# Fitting a minibinder to photosystem reaction center subunit H

How does a small protein grip a surface where oily side chains, acidic groups and bare backbone lie side by side? Covering the oily parts is favorable, but any polar group that loses its water needs a new partner. That is the problem posed by this site of strands and loops on an archaeal protein, photosystem reaction center subunit H.

Target sequence: MLEEASQLENIEVFTPWGVSVGFITSLEVDDEKGEITSLFLEETNEKLVENGSSILIPFRWVQAVGDVVILRYFPQDIPIRSIEEQGPMAYGY

Starting 92-residue minibinder: SPEFEYDYTSEADRERAIQAAINAIESAREEEGELSAEKLQQIRNAFRSLFTESLETAIQQLRRILAGYPRMERIALLFLRSMAENYARQLQ

Predicted structure:
Amino acid sequence: MLEEASQLENIEVFTPWGVSVGFITSLEVDDEKGEITSLFLEETNEKLVENGSSILIPFRWVQAVGDVVILRYFPQDIPIRSIEEQGPMAYGY
Amino acid sequence: SPEFEYDYTSEADRERAIQAAINAIESAREEEGELSAEKLQQIRNAFRSLFTESLETAIQQLRRILAGYPRMERIALLFLRSMAENYARQLQ
Repeated sequence: MLEEASQLENIEVFTPWGVSVGFITSLEVDDEKGEITSLFLEETNEKLVENGSSILIPFRWVQAVGDVVILRYFPQDIPIRSIEEQGPMAYGY
Repeated sequence: SPEFEYDYTSEADRERAIQAAINAIESAREEEGELSAEKLQQIRNAFRSLFTESLETAIQQLRRILAGYPRMERIALLFLRSMAENYARQLQ
């Protein structure tokens, strides 16, 4: 059985407190190691991320993977620092 | 670096972790329908049985309670497994 990066696309991500962050749009992978380094969520829960902005979640924050993803951590009061060239906020980097 | 872990030897943290599982289960309510207060209480008790009985008991109860709610069941079982693994590790 192979666990491929594409199998995580469209999987819902929950904070440790069970609040939905959003669905995985794509993954960032280290080409040399073939390891997932980040989850990219293009649209997010406005209650957690101002304006529902895109975010990158470091994979080390993942607690469990199954039909959904559970994180071990998510910042509670993240200020969103957007610049005019809007890009995803990278948390924990 | 950020990190968080419930202390599963603490009853208060157990209840907070159970509430987190309930929150996640209820995220599927738009797809699968609202759960009654009675069902939510049964789900809480099923999660508690992980600590007072066994993982097998908790699994059997959650499957029974969430029969007909397949996404909620899968969410519940993943949270339960994560809690069980972390609790076992903390006991070592």

The binder meets the site with its N-terminal loop and helices 1 and 4. Every binding verdict here rests on predicted structures, so both poses and outcomes are computed rather than measured.

Each variant is built on the running best and compared with it, and only an improvement is carried forward. Residues are the binder's unless marked as the target's.

## 1. E3P + S82N

Q: E3, in the N-terminal loop, grazes target Y73, while S82, on helix 4, brushes target Q63, A64 and I70. Does E3P + S82N increase predicted binding, decrease it or leave it unchanged?

A: It increases it, and this variant becomes the running best. N82 packs against target A64 and I70, while P3 makes no consistent contact. The longer asparagine may fill space that serine leaves open, and proline may stiffen the loop, but their contributions cannot be separated.

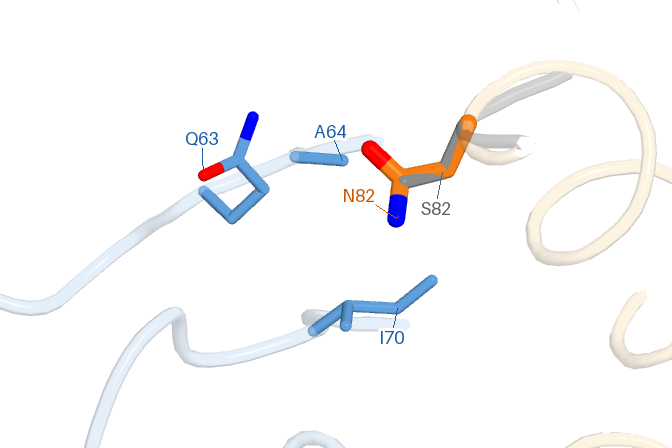
S82N near target Q63, A64 and I70, with the old binder overlaid on the new pose (old side chain gray, new one orange, target residues blue). Here and below, any dashes link polar atoms that lie close in one sampled model; the text follows the consensus of the predictions, so the two can differ.

## 2. R74Y + L78I

Q: On helix 4, R74 rests against target D67, and L78 covers target A64, V65, G66, V68 and I70. Should I expect R74Y + L78I to boost binding?

A: No, expect a steep decline. No reliable pose emerges. Tyrosine removes a positive charge beside an acid, and isoleucine moves a branch closer to the backbone. Either could be responsible.

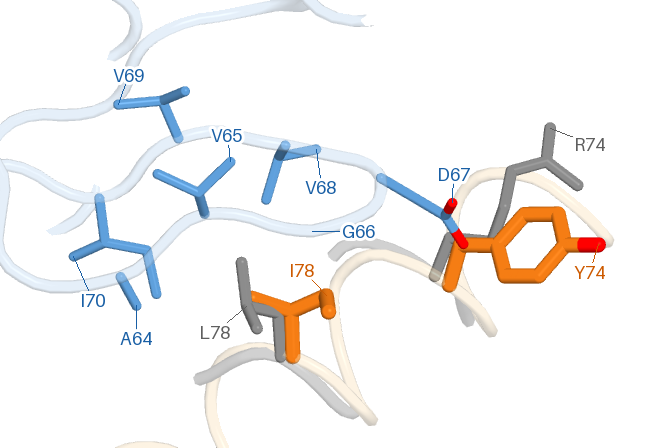
R74Y + L78I beside the target stretch from A64 to I70.

## 3. S1G

Q: S1, at the tip of the N-terminal loop, has no lasting contact with the target. Is predicted binding diminished in the S1G variant?

A: No, it is about the same, so the running best keeps S1. G1 only grazes target Y73. A chain end is often mobile, which may be why losing this small side chain matters little.

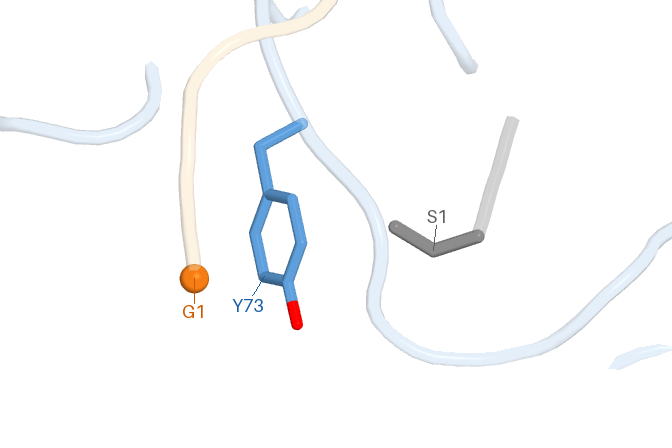
S1G near target Y73, with the old binder overlaid on the new pose.

## 4. F4W

Q: In the same loop, F4 lightly touches target P16 and R72. Is F4W tolerated without loss of predicted affinity?

A: Yes, with affinity essentially unchanged, so F4 stays. W4 brushes only target R72, and L78 loses touch with target A64. The larger ring seems to find no extra surface worth covering.

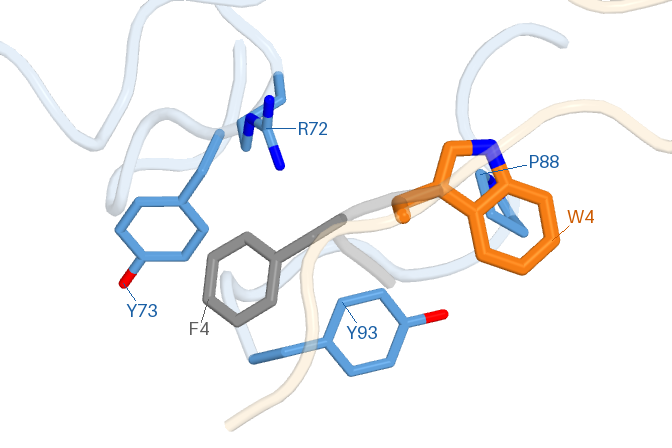
F4W with target R72, Y73, P88 and Y93.

## 5. F79M

Q: F79, on helix 4, sits against target F14, G18 and I70. I'm tempted to drop F79M from the panel. Would that mean missing a better binder?

A: No, drop it; predicted binding falls sharply, and the complex has no dependable pose. Methionine is hydrophobic, but its flexible chain probably cannot replace a broad, rigid ring against this patch.

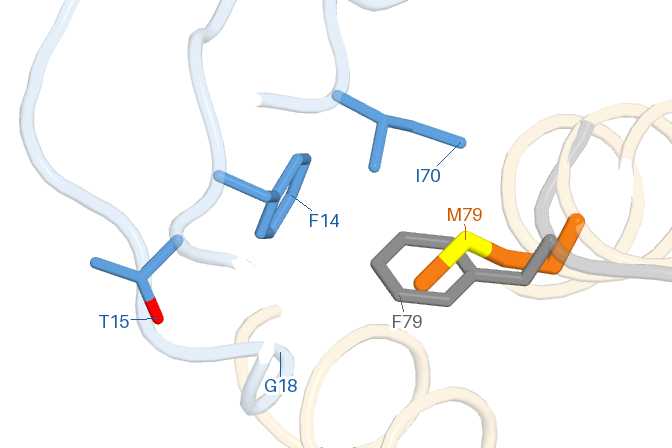
F79M with target F14, T15, G18 and I70.

## 6. R71K

Q: R71, on helix 4, forms a salt bridge with target E12 and leans on target F23. Does R71K raise, lower or preserve predicted binding?

A: It lowers it. K71 keeps the salt bridge but not the contact with target F23, and L78 slips off target A64. Charge alone seems insufficient: arginine's flat guanidinium group can share several hydrogen bonds and lie against a ring in ways that lysine's amine cannot.

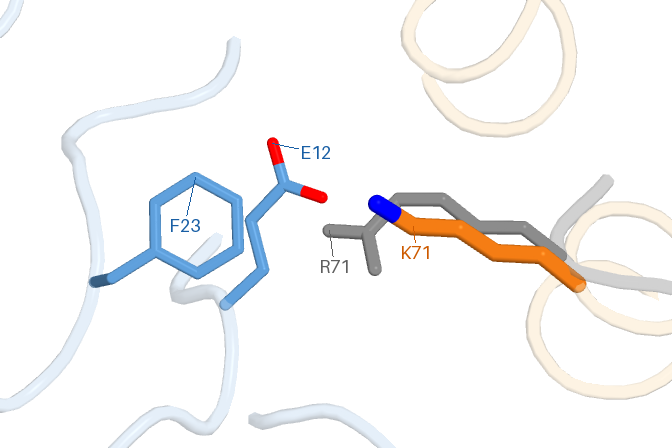
R71K with target E12 and F23.

## 7. I75Y

Q: One helical turn along, I75 packs against target F14. Should I expect I75Y to strengthen binding?

A: No, expect a large loss. The binder has no convincing placement. Pairing two aromatic rings can be favorable, but tyrosine is much longer than isoleucine and probably has no room here.

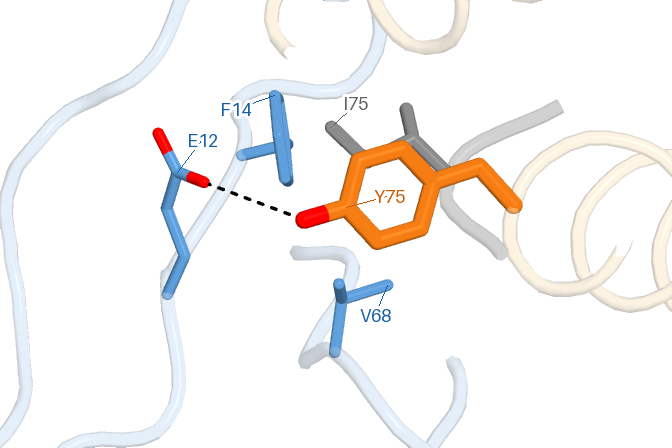
I75Y with target E12, F14 and V68.

## 8. A24S

Q: A24, on helix 1, nestles against target F14 and G18, and its backbone hydrogen-bonds to that of the glycine. Does A24S diminish predicted binding?

A: Yes, greatly, and the pose becomes uncertain. Serine adds only a hydroxyl, but in a tight nonpolar spot that group may shed its water without gaining a partner. Serine also favors helices less than alanine does.

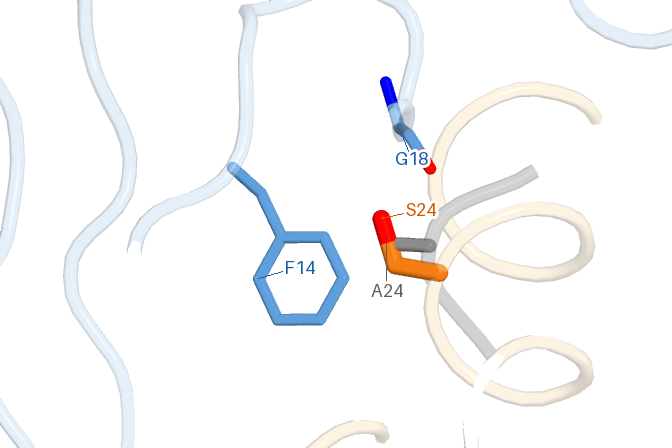
A24S with target F14 and G18.

## 9. F79H

Q: F79 presents its ring to target F14, G18 and I70. Is F79H tolerated without loss of predicted affinity?

A: No, much of it is lost. H79 still reaches target F14 and I70, but no longer G18. A flat ring is apparently not enough, perhaps because imidazole is smaller and carries polar nitrogens into an oily patch.

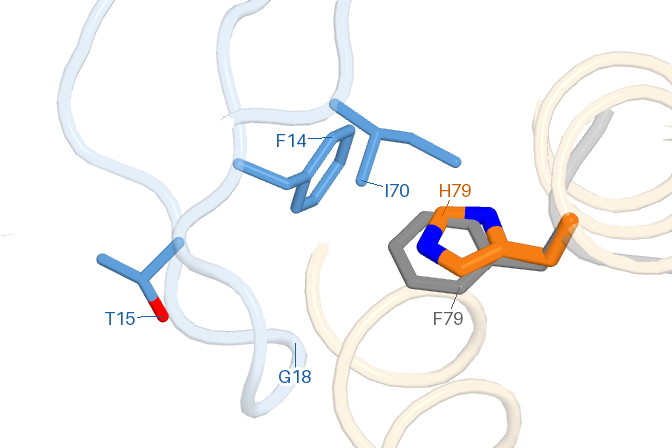
F79H with target F14, T15, G18 and I70.

## 10. R29G + R74K

Q: R29, on helix 1, lies near the like charge of target R81, and R74 rests on target D67. If I skip R29G + R74K, do I miss a better binder?

A: No, predicted binding is far weaker. G29 has no steady contact and K74 still touches target D67, but the binder shifts. A24 loses its packing and hydrogen bond with target G18, I75 trades target F14 for V68, A28 meets target F14, and N82 meets target Q63. Glycine may loosen helix 1 enough to outweigh any relief from repulsion, though the lysine could also contribute.

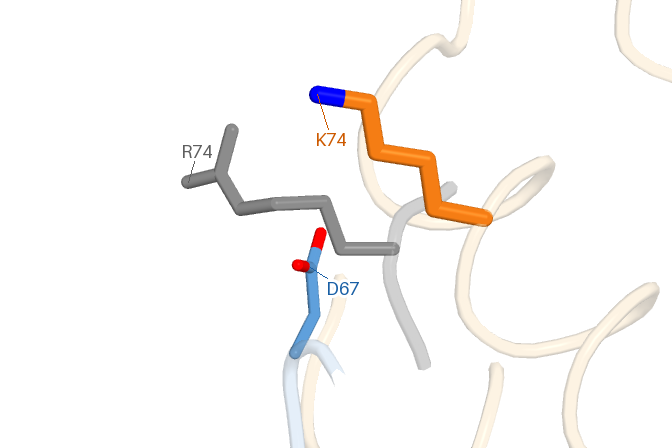
R74K beside target D67.

## 11. F79L

Q: F79 spans the patch formed by target F14, G18 and I70. Is predicted binding increased, decreased or unchanged by F79L?

A: Decreased, by a wide margin, with no trustworthy pose. Leucine is oily and suits a helix, yet it fails as methionine and histidine do. Together they suggest that the patch needs phenylalanine's combination of size, flatness and nonpolar surface.

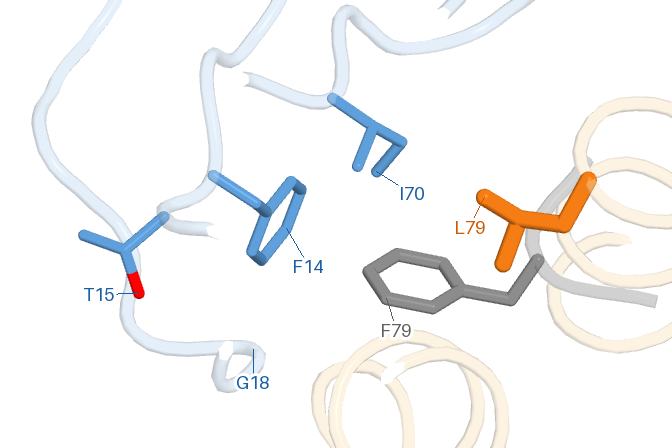
F79L with target F14, T15, G18 and I70.

## 12. R71K + L78I

Q: R71 engages target E12 and F23, while L78 lies across target A64, V65, G66, V68 and I70. Is a boost in binding likely from R71K + L78I?

A: No, a severe decline is predicted. The pose moves. K71 retains the salt bridge, and I78 holds target V65, G66 and V68 but misses A64 and I70. R71K alone costs less, so isoleucine appears to add harm, perhaps by fitting this strand and loop poorly.

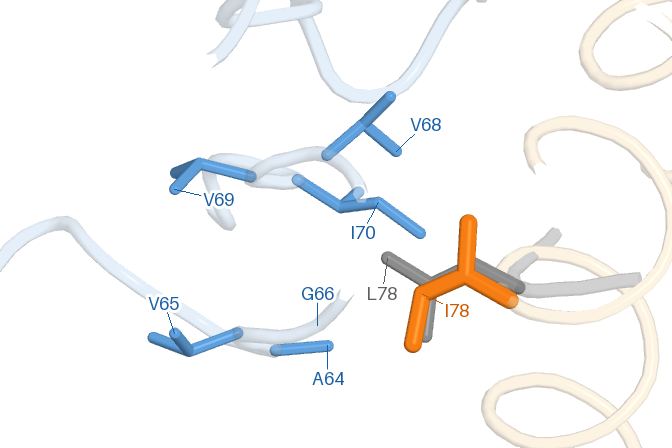
L78I with target A64, V65, G66, V68, V69 and I70.

## 13. R74E

Q: R74 lies against the acidic target residue D67. Is predicted binding diminished in the R74E variant?

A: Yes, it is diminished. E74 stays in contact with target D67, which puts two negative charges together. Repulsion is the likely cost, and this single edit suggests that charge matters here even when packing is preserved.

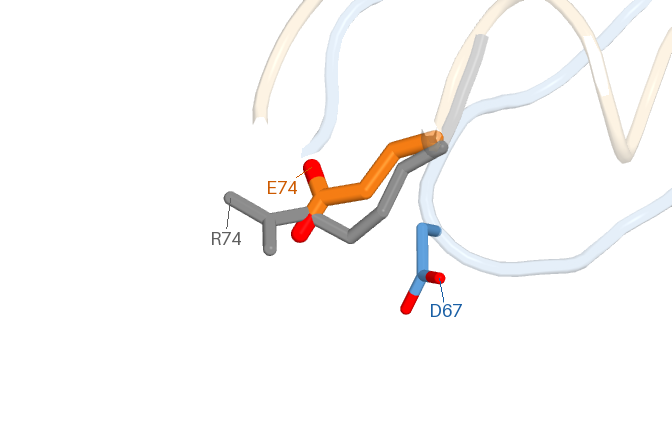
R74E beside target D67.

## 14. N82S + N86Q

Q: Farther along helix 4, N82 packs on target A64 and I70, and N86 skims target Q63. Is N82S + N86Q tolerated without loss of predicted affinity?

A: No, affinity drops. Q86 settles against target Q63, but S82 only brushes target Q63, A64 and I70. This echoes variant 1 in hinting that asparagine is useful at 82, although again a second edit clouds the comparison.

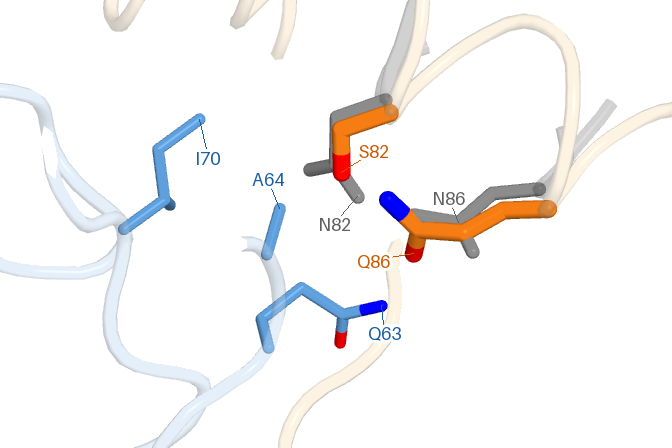
N82S + N86Q with target Q63, A64 and I70.

## 15. A20R + F79W

Q: A20, on helix 1, packs against target W17, and F79 against target F14, G18 and I70. Would leaving out A20R + F79W mean missing a better binder?

A: No, predicted binding collapses, and no credible pose is found. Both edits add bulk where the partners already meet, so crowding is plausible, but neither can be singled out.

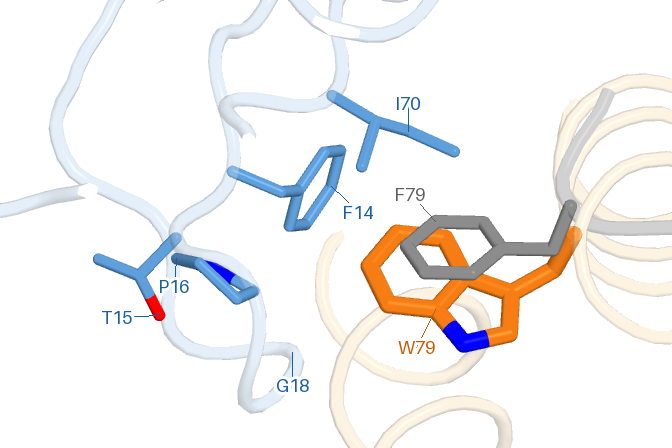
F79W with target F14, T15, P16, G18 and I70.

## 16. L78T

Q: L78 makes nonpolar contact with target A64, V65, G66, V68 and I70. Does L78T increase predicted binding, decrease it or leave it unchanged?

A: It increases it, and T78 joins P3 and N82 in the running best. Threonine covers less surface, but it still packs on target V68 and I70 and adds a hydrogen bond to the backbone of target D67. That bond probably repays the lost packing. Isoleucine branches at the same carbon, but is bulkier and has no hydroxyl to offer.

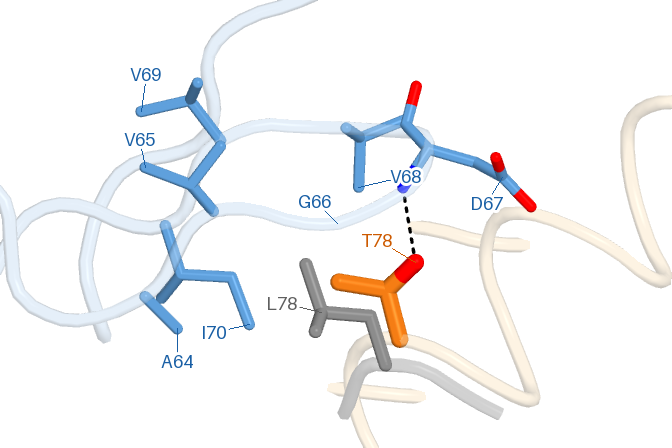
L78T beside the target stretch from A64 to I70.

## 17. A24L

Q: A24 sits close against target F14 and G18, with a backbone hydrogen bond to the latter. Should I expect A24L to boost binding?

A: No, expect a major decline. L24 contacts target P16, G18 and I70 in a displaced pose, without the backbone bond. A20 leaves target W17, and F4 loses both target P16 and a backbone hydrogen bond to target R72. In exchange, T78 touches target G66 and N82 bonds to the backbone of target Q63. Leucine likely wedges helix 1 out of place; with the serine result, this points to a spot that is both cramped and nonpolar.

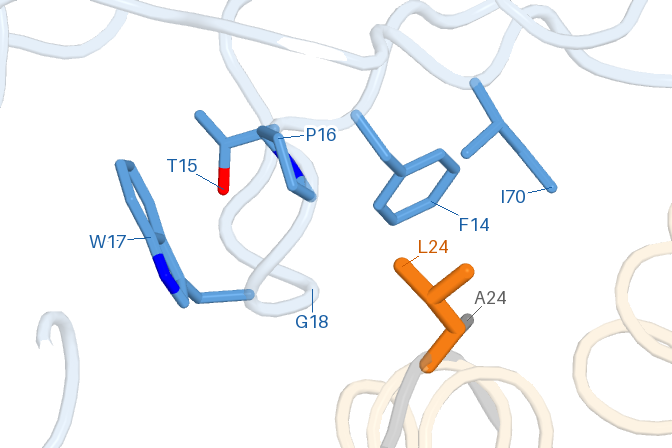
A24L with target F14 through G18 and I70, with the old binder overlaid on the new pose.

## 18. R71P + F79L

Q: R71 pairs with target E12, and F79 covers target F14, G18 and I70. Does R71P + F79L weaken predicted binding?

A: Yes, drastically, leaving no reliable pose. F79L is already very damaging alone in variant 11, so proline's share is unknown. It cannot form the salt bridge and may also distort helix 4.

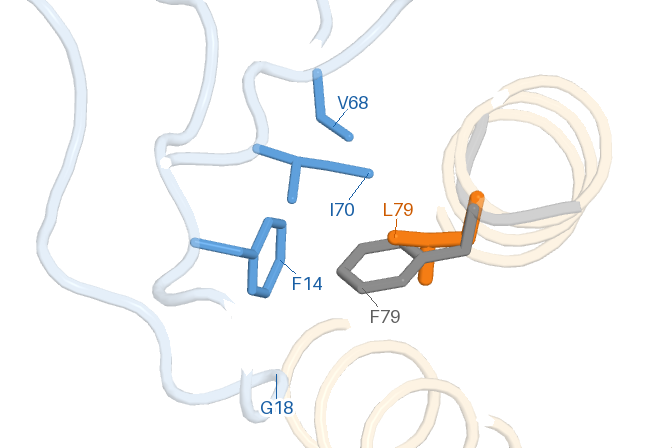
F79L with target F14, G18, V68 and I70, with the variant overlaid on the earlier design's pose.

## 19. I75V

Q: I75 rests on the ring of target F14. Is I75V tolerated without loss of predicted affinity?

A: Yes, affinity is about the same, so I75 stays. V75 still packs on target F14. This position seems able to spare a methyl group, although it does not accept tyrosine's bulk.

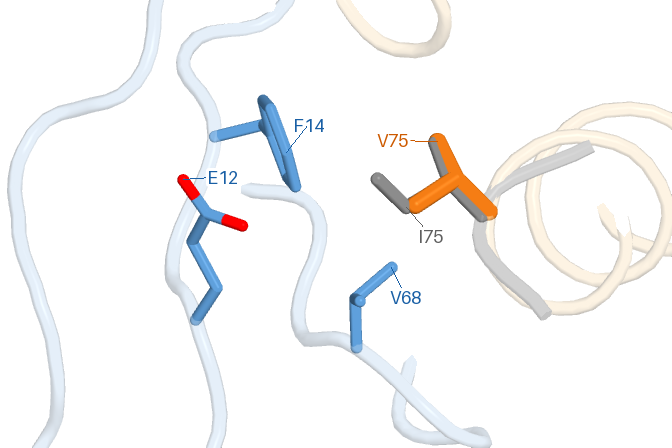
I75V with target E12, F14 and V68.

## The overall best

The best design is variant 16, which carries E3P + L78T + S82N. Its interface is confidently modelled, and its predicted binding is far better than the starting design's.

Final sequence: SPPFEYDYTSEADRERAIQAAINAIESAREEEGELSAEKLQQIRNAFRSLFTESLETAIQQLRRILAGYPRMERIALTFLRNMAENYARQLQ

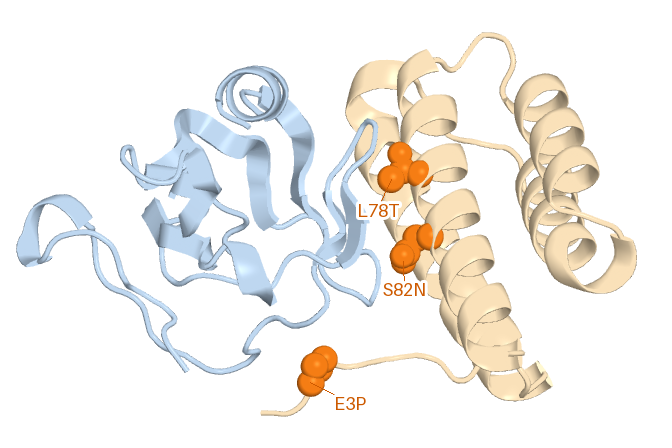
The whole final complex, with the target pale blue, the binder pale orange and the side chains that differ from the start as orange spheres.

## What this target wants

The predictions favor a closely fitted nonpolar center around target F14, G18 and I70. That means phenylalanine at 79, alanine at 24 with its backbone bond to target G18, and isoleucine or valine at 75.

Around that center, they favor polar groups with suitable partners: arginine at 71 for target E12, arginine at 74 beside target D67, and threonine at 78 to bond with that aspartate's backbone while packing on target V68 and I70. Asparagine at 82 also looks useful, though it is never tested alone.

Y6 and N23 hydrogen-bond to the backbone of target P16 and W17, respectively, and S27 touches target F14, but these positions are never varied. The N-terminus seems more forgiving, accepting glycine at 1 and tryptophan at 4 without predicted gain.

The modelled results argue against methionine, leucine or histidine at 79, added bulk or polarity at 24, a large ring at 75, lysine at 71 and an acid at 74. Isoleucine at 78 is also suspect. Above all, they favor a good fit and a well-placed hydrogen bond over simply adding hydrophobic surface.